The target is a thioesterase domain-containing protein from Alphaproteobacteria.

Target sequence: MDMKETLAAEGWRHDPSEGLIAFLGGLWLRDATGMREFGLLPAPHHANRNGTVHGGMLMTFVDRAFGMTARLTSGAARGATINLSHQFVAPLQIGSFATVTPRIVKLTTRMAFVEGTVWAGDAPILQAQGVWRLAARSDPG

Starting nanobody sequence: QLQLVESGGGLVQAGGSMRLSCAASRNVNIAYMGWHRQAPGKQRELVAKIAGEFEVYADSVKGRFTISRDNTKNTVYLQMNSLKVEDTAVYYCAAEDWSDEKYYWGQGTQVTVSS

Computed backbone of the complex, before any changes:
Amino acid sequence: MDMKETLAAEGWRHDPSEGLIAFLGGLWLRDATGMREFGLLPAPHHANRNGTVHGGMLMTFVDRAFGMTARLTSGAARGATINLSHQFVAPLQIGSFATVTPRIVKLTTRMAFVEGTVWAGDAPILQAQGVWRLAARSDPG
Amino acid sequence: QLQLVESGGGLVQAGGSMRLSCAASRNVNIAYMGWHRQAPGKQRELVAKIAGEFEVYADSVKGRFTISRDNTKNTVYLQMNSLKVEDTAVYYCAAEDWSDEKYYWGQGTQVTVSS
């Protein structure tokens, strides 16, 4: 059974994105109940020398997920990462679908504070917390 | 496409109250809703926004304006109390849809506060 077909049947859609995220193979999105879940389907090019998913790939995954959530939830024109801290709990295997649903902890006019845990099934992979600077919208046009 | 329709504007005396409403054409995947205003000759500025459990206000309206949302009616409200002449502006509803990641504006409603 093709994992991509399984993900699609479960409501995930592949987002090829642009830039770095596209170079890394894109991510997966699932929208439900006014929330967005983010997924990473690890491929061999995500591996570290030990054959598990590179910590840097996981950090990139979290940065994209938290940043996108901060921007969309806040209505900001753009967002920029100020801080992102990670605590790696367990290795993630290539081929093991990982998910995160970021949670806004606090929202101001200029900043969003975000947290979340990356899961593979019921296993925690990493937990993270970060701060985003939000660029205000000053012109509708 | 998401459509936003503002209502409730008009003329009010200073010190008075007014409630603006903004109805969205659909409910699903709206990440953010808020109110902005534009006075003549000025840039559009945020007044209030609501996202999930968070309400955020501009300093100039804090304590006087209250934003709220009725998800069953896809509607956001702006209750404006203790109005000042400086609150005179066109008020615009805004929303951003998760699914297409586009930012939408309403056509605006005039609020005029007379002394």
């Amino acid at each position: 059974m093709d994992m991509k077909e399984t993900l699609a049947a479960e409501g995930w859609r592949h987002d090829p994105s642009e830039g770095l995220i596209a170079f890394l193979g894109g991510l997966w999105l699932r929208d439900a109940t006014g929330m967005r879940e983010f997924g990473l389907l690890p491929a061999p090019h995500h591996a570290n020398r030990n054959g598990t998913v590179h910590g840097g790939m996981l950090m990139t995954f979290v940065d994209r997920a938290f940043g996108m959530t901060a921007r969309l939830t806040s209505g900001a024109a753009r967002g920029a990462t100020i801080n992102l801290s990670h605590q790696f709990v367990a290795p993630l295997q290539i081929g093991s679908f990982a998910t995160v649903t970021p949670r806004i902890v606090k929202l101001t006019t200029r900043m969003a504070f975000v947290e979340g845990t990356v899961w593979a099934g019921d296993a925690p992979i990493l937990q993270a917390q970060g701060v985003w600077r939000l660029a205000a919208r000053s012109d509708p046009g | 496409q998401l459509q936003l329709v503002e209502s409730g504007g008009g003329l009010v005396q200073a010190g008075g109250s007014m409630r603006l409403s903004c109805a969205a054409s659909r409910n699903v995947n709206i990440a953010y809703m808020g109110w902005h205003r534009q006075a003549p000759g000025k840039q559009r500025e945020l007044v209030a926004k609501i996202a999930g459990e968070f309400e955020v206000y501009a300093d100039s309206v804090k304590g006087r304006f209250t934003i709220s949302r009725d998800n069953t009616k896809n509607t956001v409200y702006l209750q404006m109390n203790s109005l000042k002449v400086e609150d005179t502006a066109v008020y615009y509803c805004a929303a951003e849809d998760w699914s297409d990641e586009k930012y939408y504006w309403g056509q605006g409603t005039q609020v005029t506060v007379s002394s």

All structures and effects on binding described here are predicted by computation, and none has been measured experimentally.

## Candidate 1: Glu101 to Arg

Changing Glu101 to Arg in the binder's CDR3 loop gives a much lower predicted affinity than the starting design. The glutamate forms a salt bridge with the target's Arg36 and rests against its helix residues Met68 and Leu72. With arginine, the binder cannot be placed reliably on the target. A likely reason is that reversing the charge turns the attraction to Arg36 into repulsion.

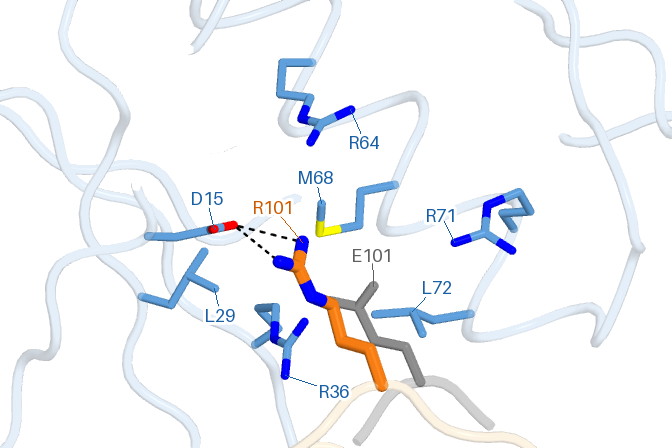
Glu101 to Arg, with the old side chain in gray, the new one in orange, and target residues including Asp15, Arg36, Met68 and Leu72 in blue. Throughout, dashed lines are the polar contacts of just the one model drawn; the text goes by what most predictions agree on, which may be fewer bonds.

## Candidate 2: Glu101 to Phe

With Glu101 changed to Phe, predicted affinity is again far lower. No dependable binding arrangement emerges, so the new contacts are unknown. An aromatic ring could in principle suit the target's Met68 and Leu72, but it cannot form a salt bridge with Arg36. Nonpolar bulk appears to be a poor substitute for that pairing.

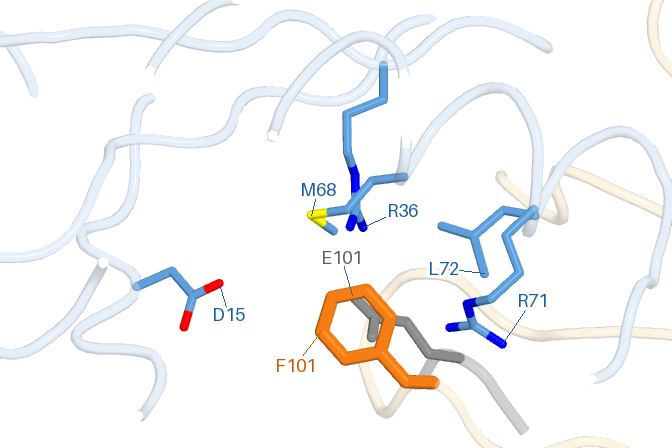
Glu101 to Phe, beside the target's Arg36, Met68 and Leu72.

## Candidate 3: Phe54 to Val

Phe54 to Val, in CDR2, lowers predicted affinity sharply. The phenylalanine lies along a target strand, touching Ile104, Val105, Lys106 and Leu107, whereas the valine candidate has no well-defined position on the target. Valine is also hydrophobic, but it is short and branched, and probably cannot cover the strand as a flat ring does.

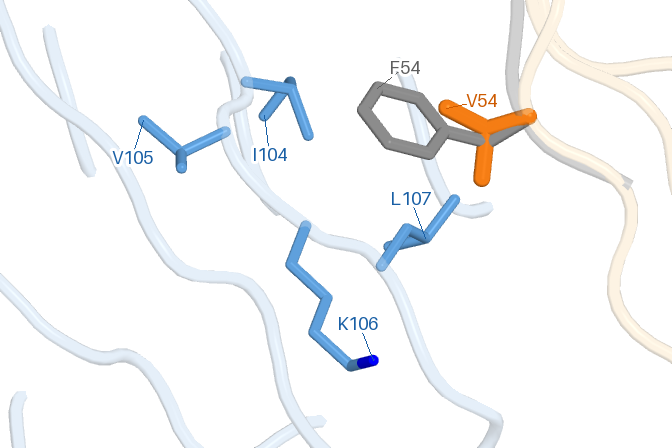
Phe54 to Val, overlaid on the earlier design's pose, with target residues Ile104 through Leu107.

## Candidate 4: Tyr103 to Arg

When Tyr103 in CDR3 becomes Arg, predicted affinity is much lower. The tyrosine sits against Gly75 and Arg137, both in target loops. The complex with arginine is too uncertain to interpret, though the change plausibly removes a useful ring surface while bringing a positive charge close to that of Arg137.

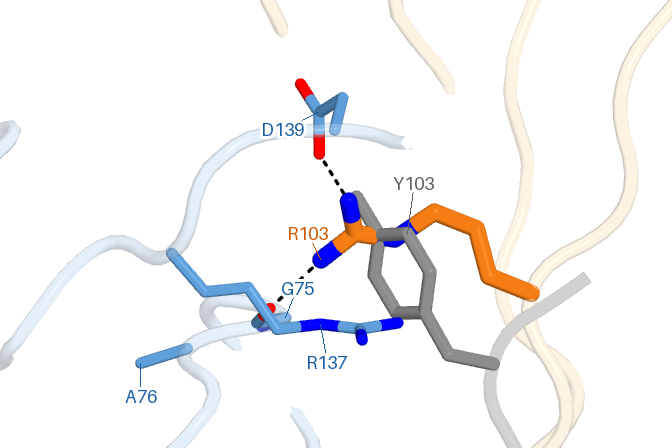
Tyr103 to Arg, near Gly75, Arg137 and Asp139 of the target.

## Candidate 5: Tyr103 to Pro

The change of Tyr103 to Pro yields a lower predicted affinity, and the starting design remains the best so far. Whether anything replaces the tyrosine's contacts with the target's Gly75 and Arg137 is unclear, because the binder's placement is unresolved. Proline has little reach and restricts the backbone, and either property could contribute.

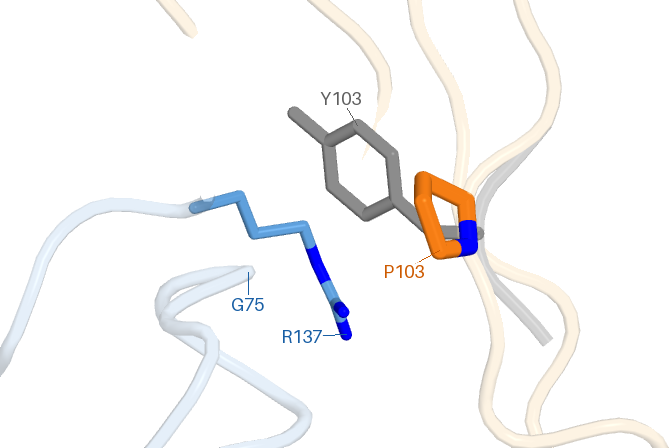
Tyr103 to Pro, shown with the target's Gly75 and Arg137.

## Candidate 6: Glu96 to Tyr

For Glu96 to Tyr, also in CDR3, predicted affinity is far lower. The glutamate makes salt bridges with the target's Arg71 and Arg137 and touches Leu72. The tyrosine candidate gives no trustworthy model of the complex. It both loses a charge and gains a large ring, so the result does not show that the salt bridges are needed; the ring may simply be too big.

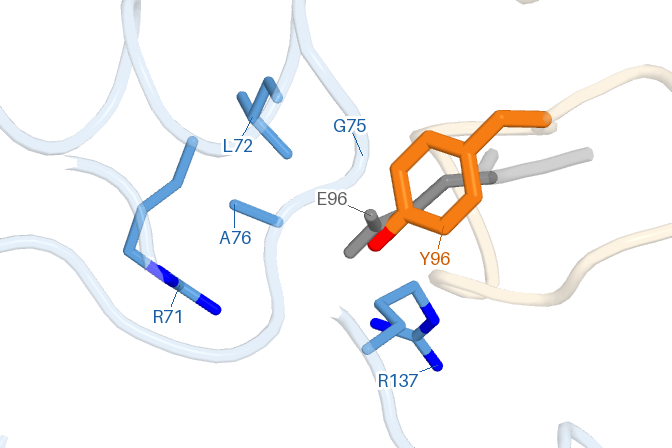
Glu96 to Tyr, among target residues Arg71, Leu72, Gly75 and Arg137.

## Candidate 7: Tyr103 to Phe

Changing Tyr103 to Phe gives a higher predicted affinity, and this candidate becomes the best design so far. Phenylalanine meets the same target residues as tyrosine, Gly75 and Arg137, so the contacts alone do not explain the gain. One possibility is that the ring does the useful work, while tyrosine's hydroxyl gives up contact with water without finding a good partner.

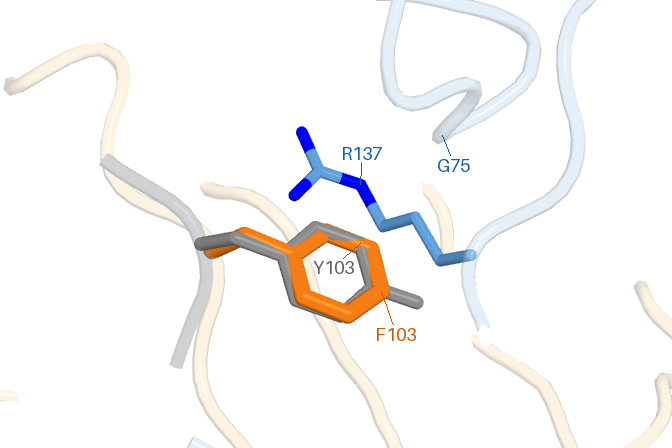
Tyr103 to Phe, next to Gly75 and Arg137 of the target.

## Candidate 8: Glu96 to Ile

With Phe103 retained, Glu96 to Ile takes predicted affinity higher again. The salt bridges to the target's Arg71 and Arg137 disappear, and isoleucine lies against Leu72 and Gly75. Elsewhere, the binder's Tyr32 gains contact with the target's Thr73, while its Glu101 comes close to the like-charged Asp15 of the target.

Despite the nearby arginines, this spot seems to prefer a compact aliphatic group. Salt bridges must repay the cost of stripping water from their charges, and here nonpolar packing may be the better bargain. Ile96 is carried forward with Phe103.

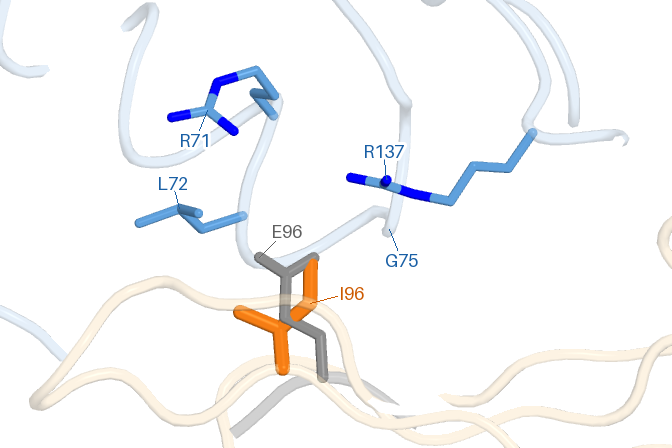
Glu96 to Ile, with the target's Arg71, Leu72, Gly75 and Arg137.

## Candidate 9: Ile96 to His

Ile96 to His leaves predicted affinity lower than in the best design so far. Histidine still touches the target's Leu72 and Gly75, but other contacts give way. The binder's Ala31 and Tyr32 part from Leu72 and Thr73, respectively, and its Trp105 loses a hydrogen bond to the target backbone at Asp139. A polar ring may fit this spot less well and shift the surrounding interface.

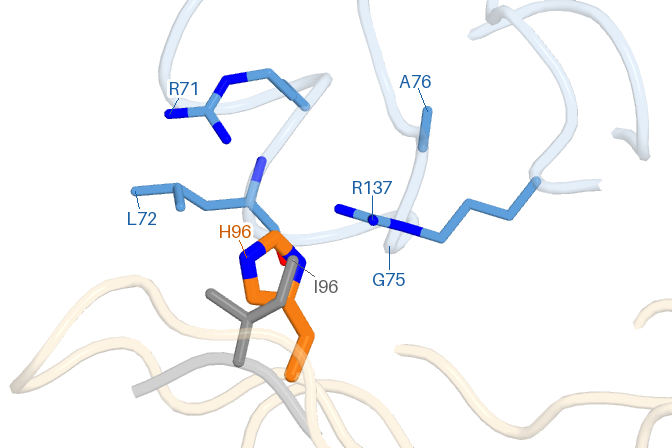
Ile96 to His, surrounded by target residues including Arg71, Leu72 and Gly75.

## Candidate 10: Phe103 to Arg

After Phe103 is changed to Arg, predicted affinity is lower. Arginine forms a hydrogen bond to the backbone of the target's Gly75, but the ring's packing against Gly75 and Arg137 is gone. The binder's Arg44 and Ile96 also lose touch with the target's Pro140 and Leu72, respectively, and Trp105 no longer bonds to the Asp139 backbone. The new hydrogen bond apparently cannot offset these losses.

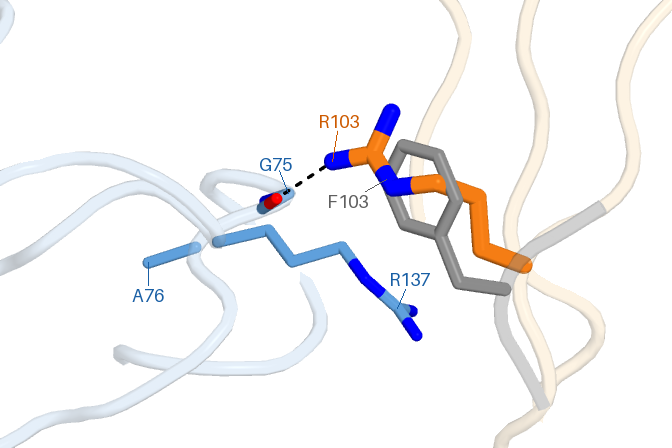
Phe103 to Arg, alongside the target's Gly75, Ala76 and Arg137.

## Candidate 11: Glu101 to Asp

Glu101 to Asp lowers predicted affinity. Aspartate keeps the salt bridge to the target's Arg36 and avoids the close approach to Asp15, yet it no longer reaches Leu72. The binder's Ala31 also loses Leu72, and its Trp98 loses the target's Met35 and Thr73. Charge alone therefore seems insufficient: glutamate's extra methylene may let it pair with Arg36 while leaving the neighboring packing intact.

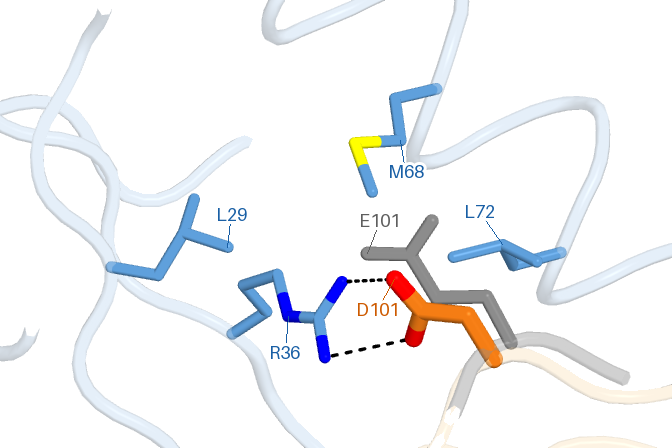
Glu101 to Asp, with target residues Leu29, Arg36, Met68 and Leu72.

## Candidate 12: Glu101 to Trp

Changing Glu101 to Trp results in a much lower predicted affinity. The glutamate pairs with the target's Arg36 and touches Leu72, while the tryptophan candidate settles into no convincing binding mode. As with phenylalanine here, the likely trouble is the missing negative charge, perhaps compounded by bulk. Glu101 stays, despite its proximity to the target's Asp15.

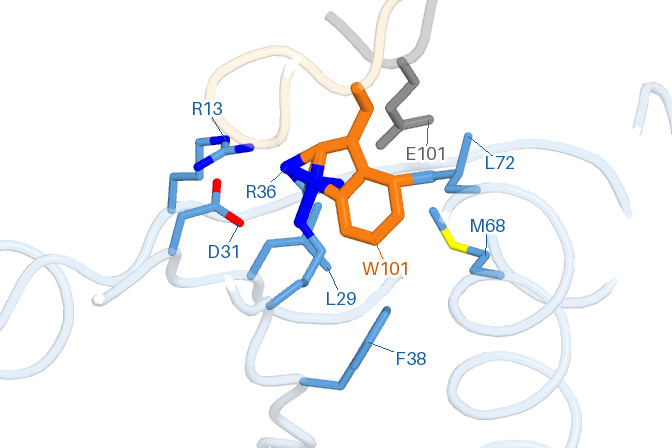
Glu101 to Trp, amid target residues including Arg36, Phe38, Met68 and Leu72.

## Candidate 13: Lys49 to Arg

For Lys49 to Arg, in CDR2, predicted affinity is lower. Lysine donates a hydrogen bond to the backbone of the target's Ser74. Arginine preserves it, bonds to the Thr108 backbone as well, and lies against Ser74 and Leu107, while the binder's Trp105 gains contact with the target's Arg137. These additions do not account for the decline, and they show that a better-connected side chain need not be favored.

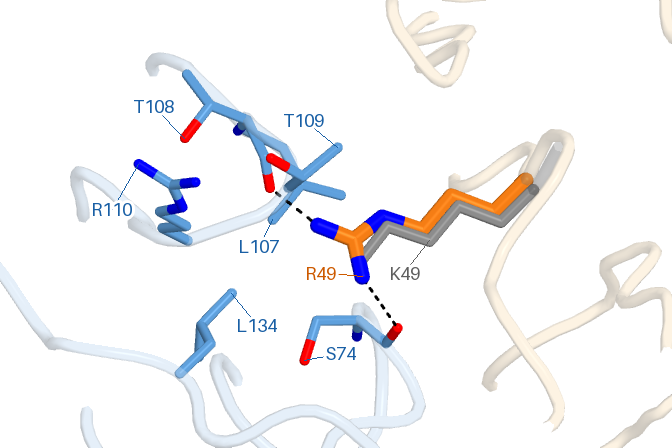
Lys49 to Arg, near the target's Ser74, Leu107 and Thr108.

## Candidate 14: Ile96 to Val

Ile96 to Val leaves predicted affinity essentially unchanged. Valine keeps the contact with the target's Leu72 but not with Gly75, and the binder's Trp105 loses its hydrogen bond to the Asp139 backbone. This suggests that a small branched hydrocarbon against Leu72 supplies most of what the position needs, and that the Trp105 bond is not decisive by itself. The best design so far keeps Ile96.

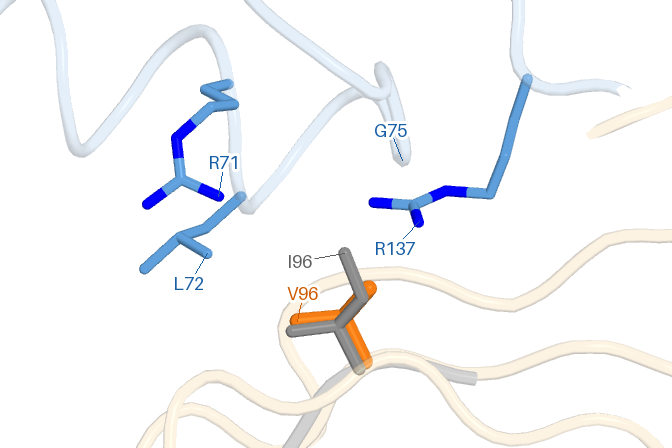
Ile96 to Val, shown with Arg71, Leu72, Gly75 and Arg137 of the target.

## Candidate 15: Phe54 to His

When Phe54 becomes His, predicted affinity is higher. Histidine remains against the target's Ile104 and Leu107, gives up Val105 and Lys106, and adds a hydrogen bond to the Ile104 backbone. The binder's Trp105 also comes to rest on the target's Arg137.

Unlike valine, histidine preserves a flat ring, and its ring nitrogens can engage an exposed backbone group on a strand. That combination probably underlies the gain. His54 joins Ile96 and Phe103 in the best design so far.

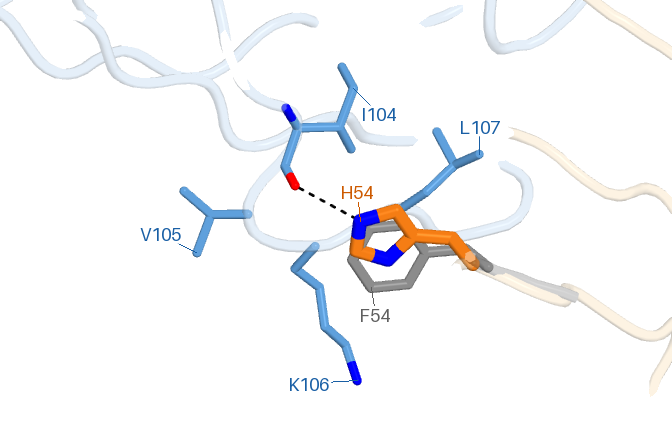
Phe54 to His, beside the target's Ile104, Val105, Lys106 and Leu107.

## Candidate 16: Tyr32 to Gly

Tyr32 to Gly, in CDR1, gives a lower predicted affinity and is not kept. Tyrosine covers the target's Thr73, Ser74 and Gly75, where a helix runs into a loop, whereas glycine only grazes Thr73. The binder's Asn29 loses a hydrogen bond to the target backbone at Gly34, and its Ala31 and Lys49 separate from Leu72 and Leu107, respectively. A new backbone hydrogen bond between the binder's Arg44 and the target's Ser138 apparently does not compensate. The ring may help seat the neighboring loops as well as making contacts of its own.

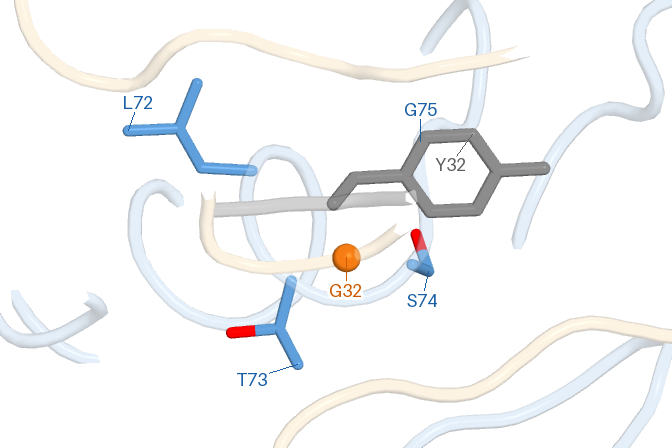
Tyr32 to Gly, with target residues Leu72 through Gly75.

## The resulting design

The best design overall is candidate 15, which combines Phe54 to His, Glu96 to Ile and Tyr103 to Phe. Its predicted affinity is much higher than that of the starting design, and its interface is modelled with confidence.

Final nanobody sequence: QLQLVESGGGLVQAGGSMRLSCAASRNVNIAYMGWHRQAPGKQRELVAKIAGEHEVYADSVKGRFTISRDNTKNTVYLQMNSLKVEDTAVYYCAAIDWSDEKFYWGQGTQVTVSS

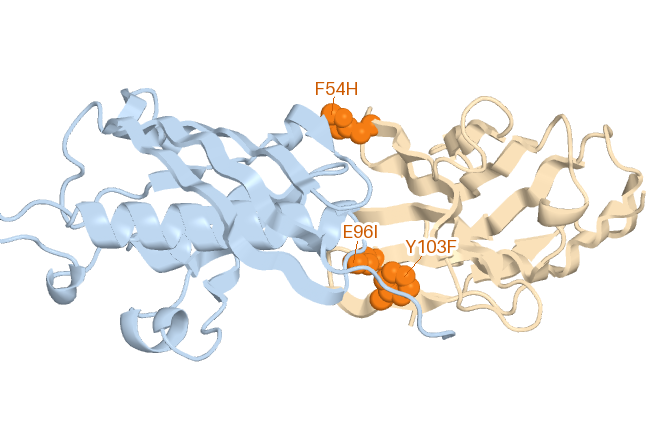
The whole final complex, with the target in pale blue, the binder in pale orange, and side chains that differ from the start as orange spheres.

## What the target favors

The predictions favor close packing around the target's helix end, from Leu72 to Gly75, supplied by the binder's Ala31, Tyr32, Ala51, Ile96, Trp98 and Phe103. Position 96 does best with a compact aliphatic side chain, isoleucine or valine, and position 103 with a plain aromatic ring against Gly75 and Arg137. At position 32, tyrosine is preferred to glycine. The binder's Val56 extends the interface to the target's Leu107 through Thr109, and framework residues Arg44 and Trp105 reach Asp139 and Pro140. These positions, like Trp98 and the alanines, are not varied, so their preferences remain untested.

The favored polar contacts are specific: glutamate at 101 to pair with the target's Arg36 while touching Leu72, histidine at 54 to lie on the strand and bond to its backbone at Ile104, and lysine at 49 to meet the Ser74 backbone. The predictions argue against removing or reversing the charge at 101, putting tyrosine or histidine at 96, and giving up the rings at 32, 54 or 103. They also discourage aspartate at 101 and arginine at 49, where keeping the charge does not appear to make up for a different length and shape.